The target is a 2Fe-2S ferredoxin from Cyanophyceae.

Target sequence: MFVCCQKLLLYMSKTYTVEINHQGTTYTLQVPEDETILNAASATGLDLPTSCGAGVCTTCAALVTEGTVEQADGMGVSPDLQKQGYALLCVAKPLSDLKIETEKEDIVYQAQFGKG

Starting minibinder: SPDMLEELERMLKKMDLDPETEEKFRREFKHIYENLLKDPSPENYRDLRDFFAELYKYIEEKYKNDPEKFKEFKKEMKKLMNEVFFNQ

In silico complex, binder last:
Amino acid sequence: MFVCCQKLLLYMSKTYTVEINHQGTTYTLQVPEDETILNAASATGLDLPTSCGAGVCTTCAALVTEGTVEQADGMGVSPDLQKQGYALLCVAKPLSDLKIETEKEDIVYQAQFGKG
Amino acid sequence: SPDMLEELERMLKKMDLDPETEEKFRREFKHIYENLLKDPSPENYRDLRDFFAELYKYIEEKYKNDPEKFKEFKKEMKKLMNEVFFNQ
């Protein structure tokens, strides 16, 4: 199949279905592969926790229970916790369809910065 | 530890900052990190996190037109943050 037109190229990006459980309510979003989950949620009016926006803090921390994300810029969550599925939604982009539980800042913060 | 301040200094020198700005970041980090070593409280961890957020924003603007240089910075900052916050 040939892509013959610049408008068609702009519309050919992959999107993924991202299911977000936030405060007991489940939201379903279509998130382009090159967009952060936070930005996509904000665009639909779902205001998820955020602070720095750059992946340095833990405010936007969530747990990915199904699927995988790309979060190379996620510096505020340890590599070990990232392997357990924790992600910073302000920099995380979907690599697959996802299921996510929000508001994991307290868990992440205690695991990383608690008394040891 | 002296290693963390030296690592920050090495990272900052790679970013070609003017001397006054480099010294500002170095001095701020030293103060915050020494406070954290004395008292690893949530407030002092937050101060260190805020320092890295400020540095990130400054370097991002400085190298907005040089993505390879900014990518180098992000890699080095991530390494330093892993050692300081996560002992890794």

Every structure and binding outcome here is a computed prediction, not a measurement.

Assume the binder's Lys57, which grazes target Cys52 from helix 3, is changed to Phe. Is binding predicted to drop? No, it's predicted to rise. Phe57 rests against target Cys52 and Ala54, and a ring probably suits these small, uncharged residues better than a charged chain does. This design becomes the incumbent, the best so far and the basis for the next step.

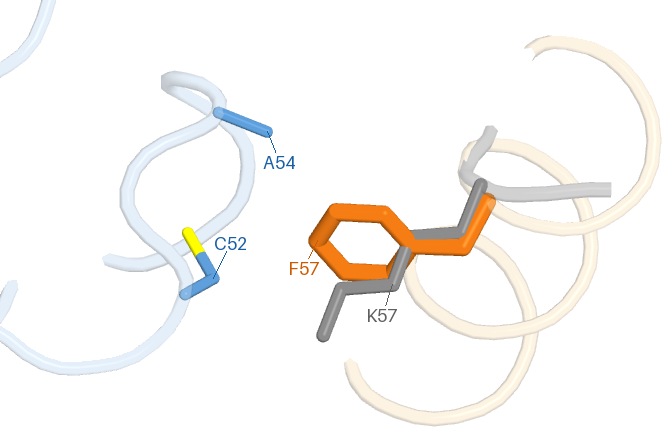
Lys57 to Phe, with the old side chain gray, the new one orange, and target Cys52 and Ala54 blue. In every panel, a dashed line is a polar contact in that particular model; only those that persist from model to model count as bonds in the text.

Binder Ala53, a turn away, only brushes target Val56. Can I order Ala53 to Val without expecting to lose binding? Yes, binding is predicted to improve. Val53 meets both Cys52 and Val56 of the target, likely filling space that alanine leaves open. The change is kept, although Phe57 loses target Ala54 and binder Arg49 loses a hydrogen bond to target Thr58.

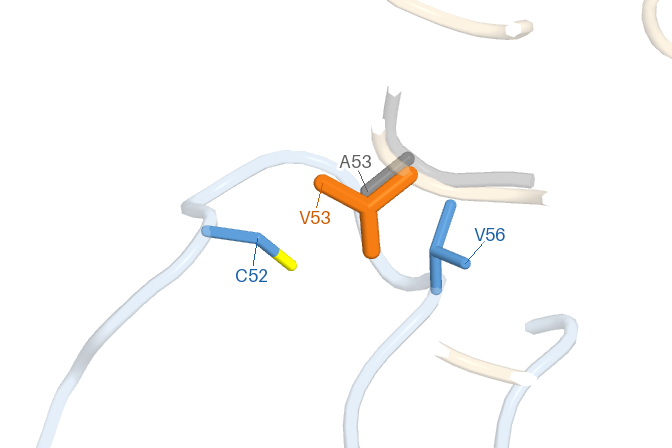
Ala53 to Val, beside target Cys52 and Val56.

In helix 4, binder Phe85 lies against target Phe113. So if I change Phe85 to Tyr, does predicted binding go down? Yes, it drops, and the incumbent stays. Tyrosine touches the same residue, so the contacts don't explain the loss; perhaps its hydroxyl is costly to bury.

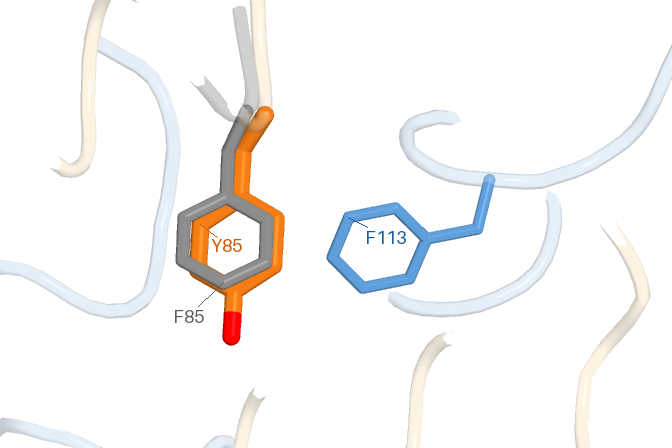
Phe85 to Tyr, with target Phe113.

Binder Phe86 nestles among target Val77, Ser78, Gln112 and Phe113. Does Phe86 to Asn improve predicted binding? No, it makes it worse. Asn86 finds no lasting partner, probably being too short and polar for this site. New contacts elsewhere, including a salt bridge from binder Arg49 to target Glu105, don't compensate, so Phe86 stays.

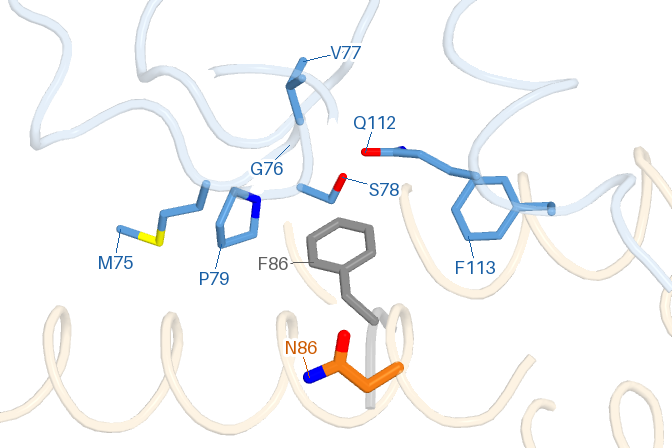
Phe86 to Asn, near target Val77, Ser78, Gln112 and Phe113.

Assume Phe86 goes to His instead, among those same target residues. Is binding predicted to drop? Yes, and steeply. His86 retains only target Ser78. A ring alone seems insufficient when it is smaller and more polar, and the change is discarded.

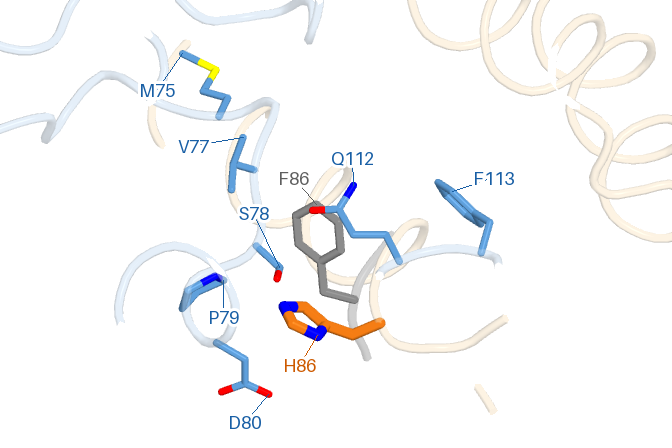
Phe86 to His, near target Val77, Ser78, Gln112 and Phe113.

Binder Arg49, in helix 3, leans on target Cys57. Can I order Arg49 to Glu without a predicted loss? Yes, binding is expected to improve. Glu49 keeps that contact, while binder Arg46 gains a salt bridge to target Glu105 and a contact with target Tyr109. Removing a nearby positive charge may help Arg46 settle there. Glu49 joins the incumbent.

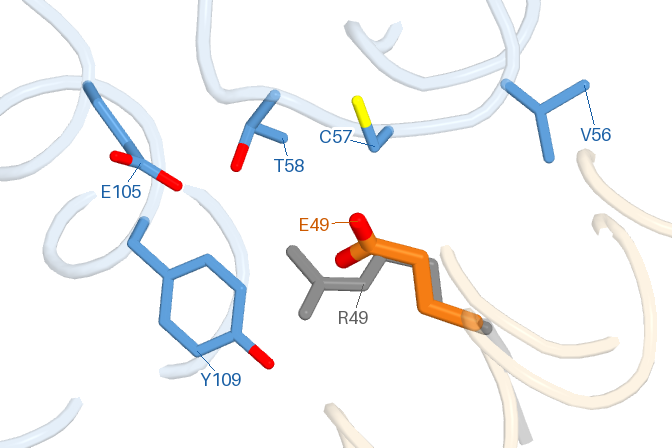
Arg49 to Glu, with target Cys57, Glu105 and Tyr109.

In the binder, Pro42 makes a backbone hydrogen bond to target Tyr109 and Glu49 touches target Cys57, while Ile32 in helix 2 and Glu60 in helix 3 have no regular target partner. So if I introduce Ile32 to Leu, Pro42 to Leu, Glu49 to Met and Glu60 to Arg, does predicted binding go down? No, it goes up, and all four are carried forward.

Leu42 keeps the hydrogen bond and lies against target Tyr109 and Phe113. Met49 reaches target Cys57, Thr58 and Phe113, and binder Pro40 picks up target Lys115. Leu32 and Arg60 remain off the interface. Added hydrophobic cover for the target's rings is a plausible cause, but this step can't credit any single change.

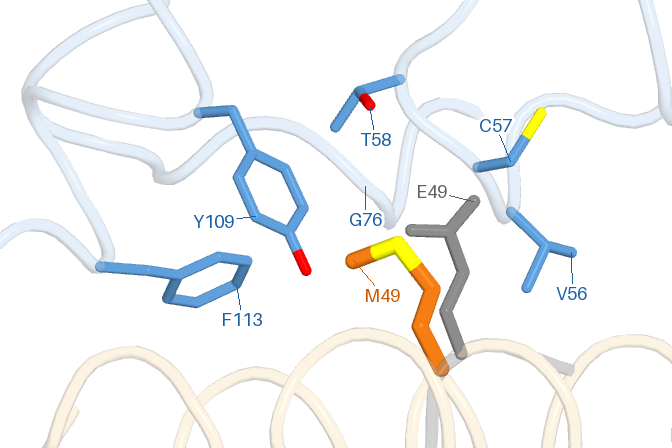
Glu49 to Met, with target Cys57, Thr58 and Phe113.

Does Phe85 to Trp, enlarging the binder ring that meets target Phe113, improve predicted binding? No, it makes it much worse. Trp85 contacts target Gly76, Ser78 and Gln112 instead, and binder Leu42 loses both its hydrogen bond and its contact with target Phe113. The bulk appears to rearrange this end of the interface. The incumbent stands.

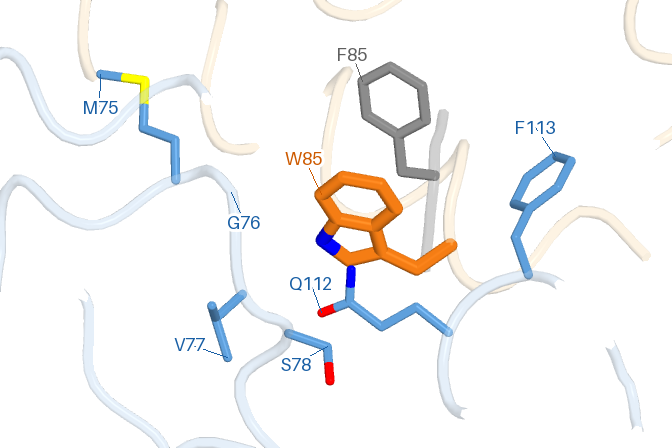
Phe85 to Trp, with target Gly76, Ser78, Gln112 and Phe113.

Assume binder Phe86, still bridging target Val77, Ser78, Gln112 and Phe113, becomes Asp. Is binding predicted to drop? Yes, by a wide margin. Asp86 holds no stable contact, and the binder shifts on the target. A short, charged side chain is probably a poor substitute for a buried ring, so Phe86 remains.

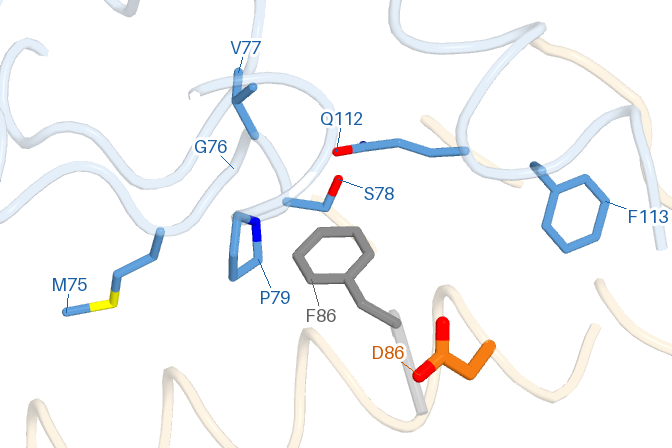
Phe86 to Asp, near target Val77, Ser78, Gln112 and Phe113.

Binder Phe85 now shares target Phe113 with Leu42 and Met49. Can I order Phe85 to Tyr in this setting and expect to keep binding? No, binding is again predicted to drop, and Phe85 stays. Tyr85 still meets target Phe113, while Met49 gains target Tyr109 and Pro40 loses target Lys115. These contacts offer no clear explanation.

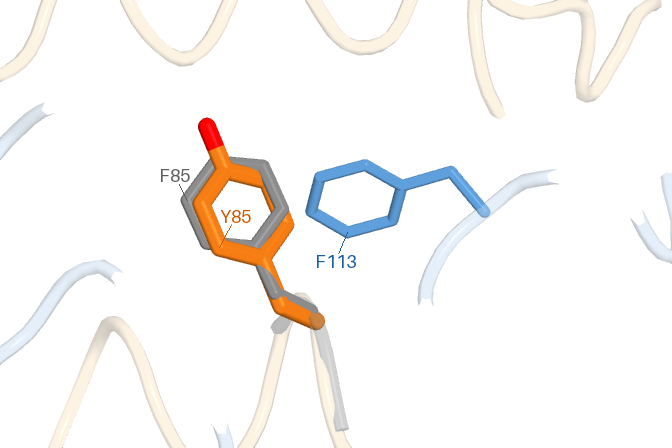
Phe85 to Tyr, beside target Phe113.

Binder Pro40 sits in a loop against target Lys115. So if I change Pro40 to Arg, does predicted binding go down? No, it holds about steady. Arg40 only skims target Phe113, and Leu42 loses its hydrogen bond to target Tyr109, suggesting that neither this bond nor the Lys115 contact is essential. With no gain, the incumbent keeps Pro40.

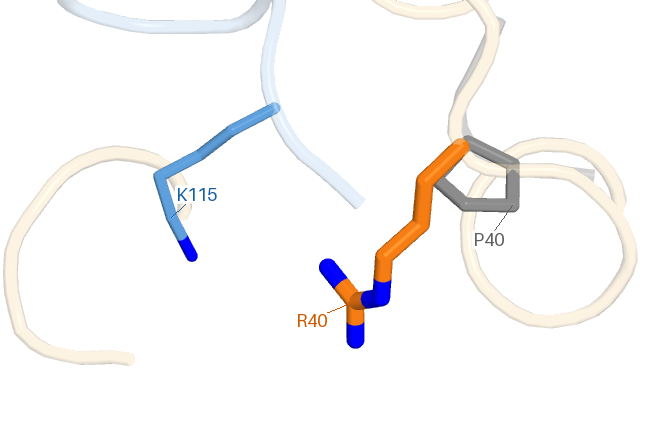
Pro40 to Arg, with target Lys115.

Binder Leu42 covers target Tyr109 and Phe113 and makes a backbone hydrogen bond to the former. Does returning Leu42 to Pro improve predicted binding? No, it's roughly neutral. Pro42 keeps the bond but not the packing, so leucine is probably not the main source of the earlier four-change gain. Met49 is a likelier candidate, though untested alone. Leu42 is retained.

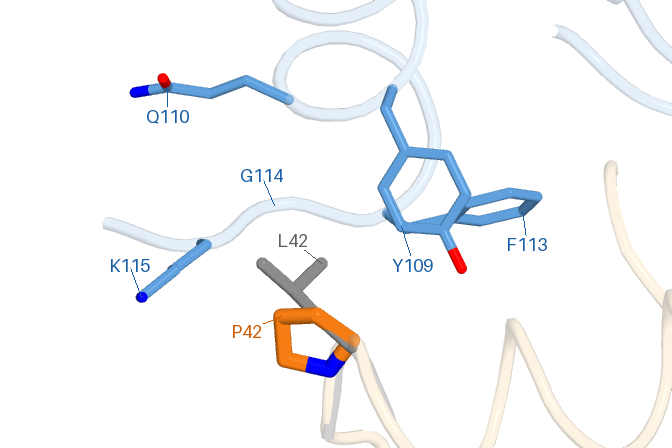
Leu42 to Pro, with target Tyr109 and Phe113.

Binder Lys74, in helix 4, lies along target Asp73 and Met75 and forms a salt bridge with the aspartate. Assume Lys74 to Tyr is introduced. Is binding predicted to drop? Yes, sharply. Tyr74 touches both residues and hydrogen-bonds to the backbone of target Ala54, but the salt bridge is gone and binder Met77 loses target Val56. The charge pairing likely matters, and Lys74 stays.

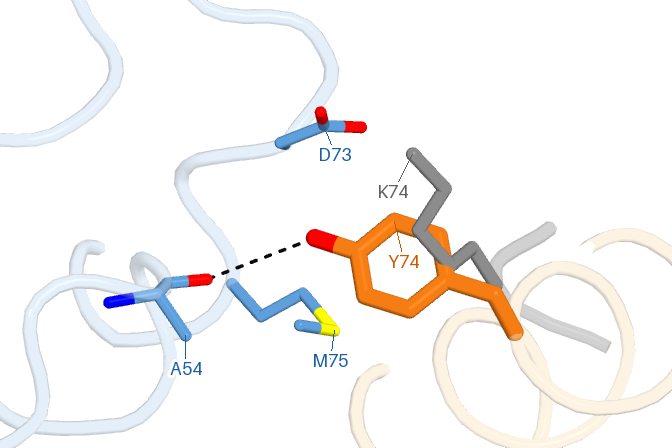
Lys74 to Tyr, with target Ala54, Asp73 and Met75.

Binder Lys78 hydrogen-bonds to the backbone of target Ala72 and touches target Met75, while the binder's terminal Gln88 meets target Pro79. Leu42 and Phe86 hold their places around target Phe113. Can I order Leu42 to Trp, Lys78 to Phe, Phe86 to Leu and Gln88 to Lys without a predicted loss? No, modelled binding falls a long way.

The binder shifts, and although Trp42 reaches target Glu105 and Tyr109, Phe78 lacks the hydrogen bond, Leu86 merely grazes target Gln112 and Phe113, and Lys88 has no regular partner. Losing Phe86 probably contributes, but the effects can't be separated. None is kept.

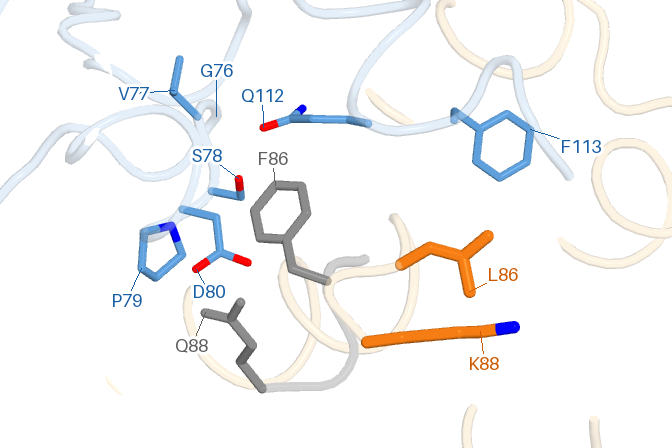
Phe86 to Leu and Gln88 to Lys, with target Ser78, Pro79, Gln112 and Phe113.

Binder Phe52 brushes target Val56 and binder Asn82 rests on target Pro79, while Lys74 pairs with target Asp73 and Phe86 fills its site by target Val77. So if I introduce Phe52 to Val, Lys74 to Tyr, Asn82 to Trp and Phe86 to Gln, does predicted binding go down? Yes, it drops heavily, and the incumbent is unchanged.

Val52 sits against target Val56, and Tyr74 and Trp82 hydrogen-bond to the target backbone at Asp73 and Met75, respectively. However, Gln86 disengages, the salt bridge disappears and the binder moves. The losses at positions 74 and 86 plausibly outweigh the new bonds.

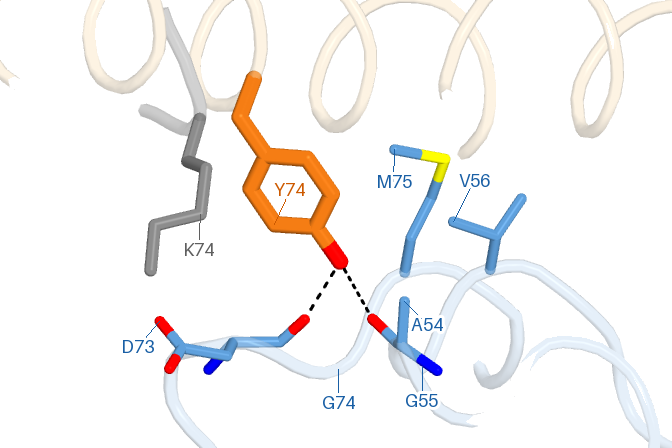
Lys74 to Tyr, with target Ala54, Val56, Asp73 and Met75.

Binder Leu42 and Arg46 both engage target Tyr109, and Arg46 also pairs with target Glu105. Binder Tyr56 covers target Ala54 and Val56, and Lys78 reaches target Ala72 and Met75. Does combining Leu42 to Pro, Arg46 to Pro, Tyr56 to Met and Lys78 to Ala improve predicted binding? No, it makes it far worse, and the set is dropped.

Pro46 loses the salt bridge and hydrogen bond, and may distort helix 3. Met56 trades target Ala54 for Met75, and Ala78 cannot make lysine's hydrogen bond. Since Pro42 alone is about neutral, suspicion falls on the other three.

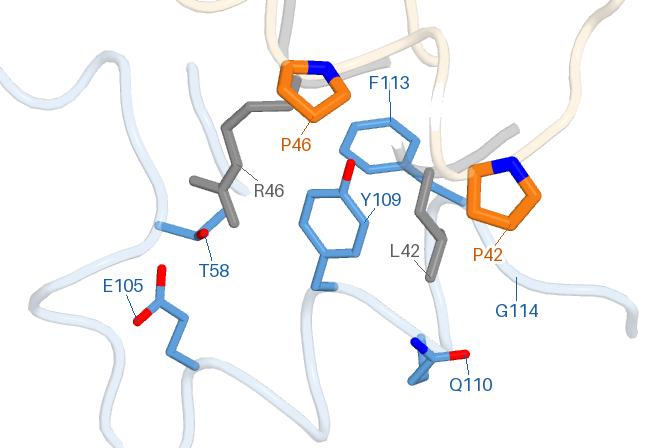
Leu42 to Pro and Arg46 to Pro, with target Glu105, Tyr109, Phe113 and Gly114.

Binder Tyr45 touches target Phe113, Lys74 and Lys78 grip the target loop from Ala72 to Met75, and Gln88 meets target Pro79. Assume Tyr45 to Ile, Lys74 to Phe, Lys78 to Ala and Gln88 to Thr are introduced. Is binding predicted to drop? Yes, greatly, so the incumbent stays.

Ile45 still meets target Phe113, but Thr88 lets go. Phe74 and Ala78 touch only target Met75, and binder Met77 loses target Val56 and Met75. Removing the lysines' polar bonds is a likely cause, though it isn't isolated here.

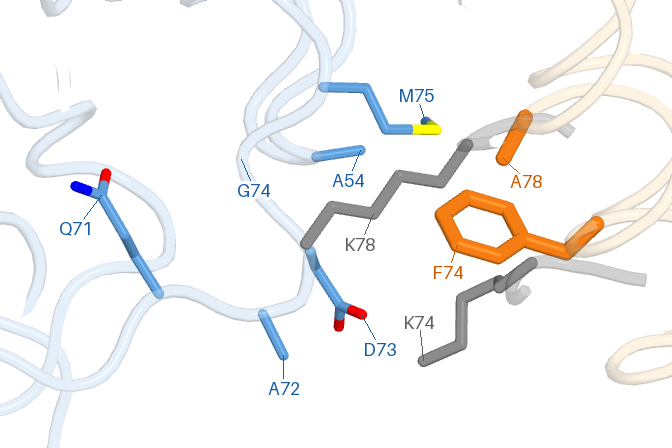
Lys74 to Phe and Lys78 to Ala, with target Ala72, Asp73 and Met75.

Can I order Lys74 to Thr alone, replacing the binder's partner for target Asp73 and Met75, and expect binding to last? No, a large drop is predicted. Thr74 scarcely reaches Met75 and makes no salt bridge. Together with the tyrosine result, this suggests that the position needs both length and positive charge. Lys74 is retained.

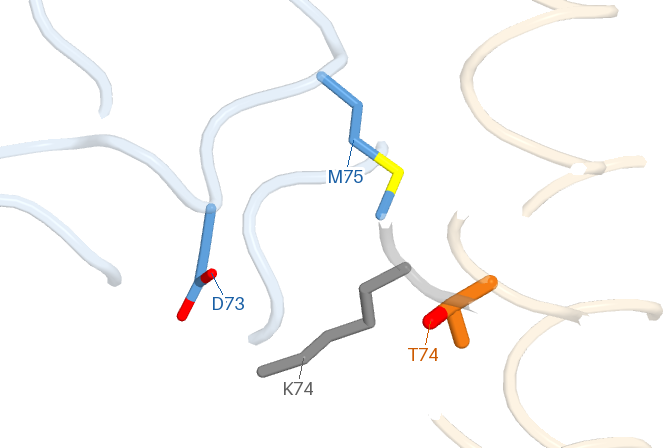
Lys74 to Thr, with target Asp73 and Met75.

Binder Val53 sits against target Cys52 and Val56. So if I change Val53 to Trp, does predicted binding go down? Yes, it drops severely, and Val53 stays. Trp53 touches the same residues, but binder Met49 loses target Thr58 and binder Met81 loses target Val56. The large ring probably props apart surfaces that valine fits between.

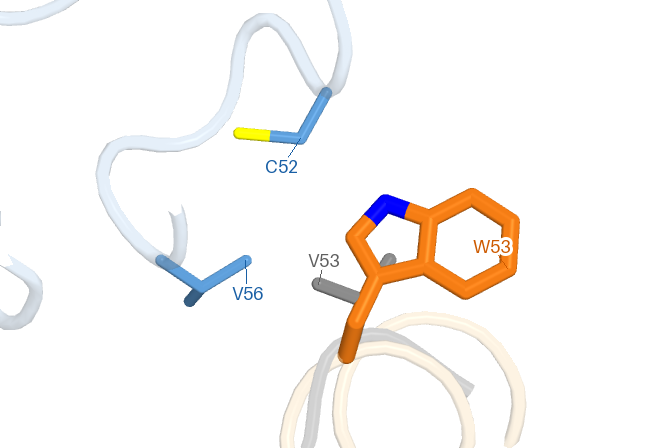
Val53 to Trp, with target Cys52 and Val56.

The best design overall is the incumbent from the seventh step, predicted to bind far better than the start. It carries Ile32 to Leu, Pro42 to Leu, Arg49 to Met, Ala53 to Val, Lys57 to Phe and Glu60 to Arg.

Final sequence: SPDMLEELERMLKKMDLDPETEEKFRREFKHLYENLLKDPSLENYRDLMDFFVELYFYIREKYKNDPEKFKEFKKEMKKLMNEVFFNQ

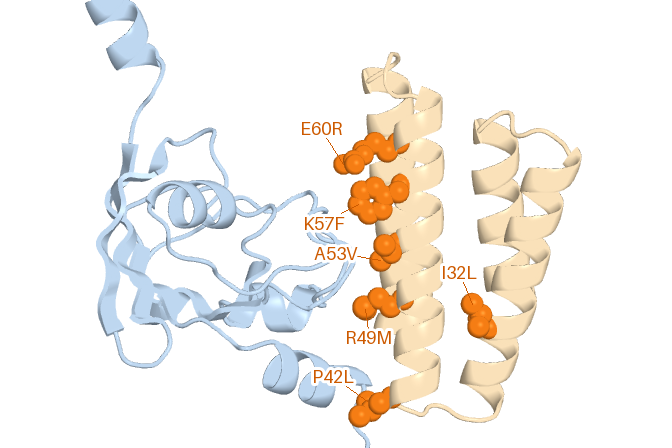
The final complex, with the target pale blue, the binder pale orange and the side chains that differ from the start as orange spheres.

The predictions favor a binder whose helices 3 and 4 present a closely fitted hydrophobic face. Around target Cys52 and Val56, that means a modest side chain such as Val at binder position 53 and a nonpolar ring at 57, alongside Tyr56, Met77 and Met81. Around target Phe113, they favor Phe at both 85 and 86 over every replacement tried. Binder Tyr45 and Met49 also line this patch, though their separate contributions are unknown.

They also favor long, positive side chains facing the target's acids: binder Lys74 for Asp73 and, on less direct evidence, Arg46 for Glu105. Binder Lys78 may help through its bond to the target backbone, while positions 40 and 42 tolerate the single changes tried. The changes to avoid are smaller or polar residues at 86, a hydroxyl or larger ring at 85, tryptophan's bulk at 53, and loss of the charge at 74.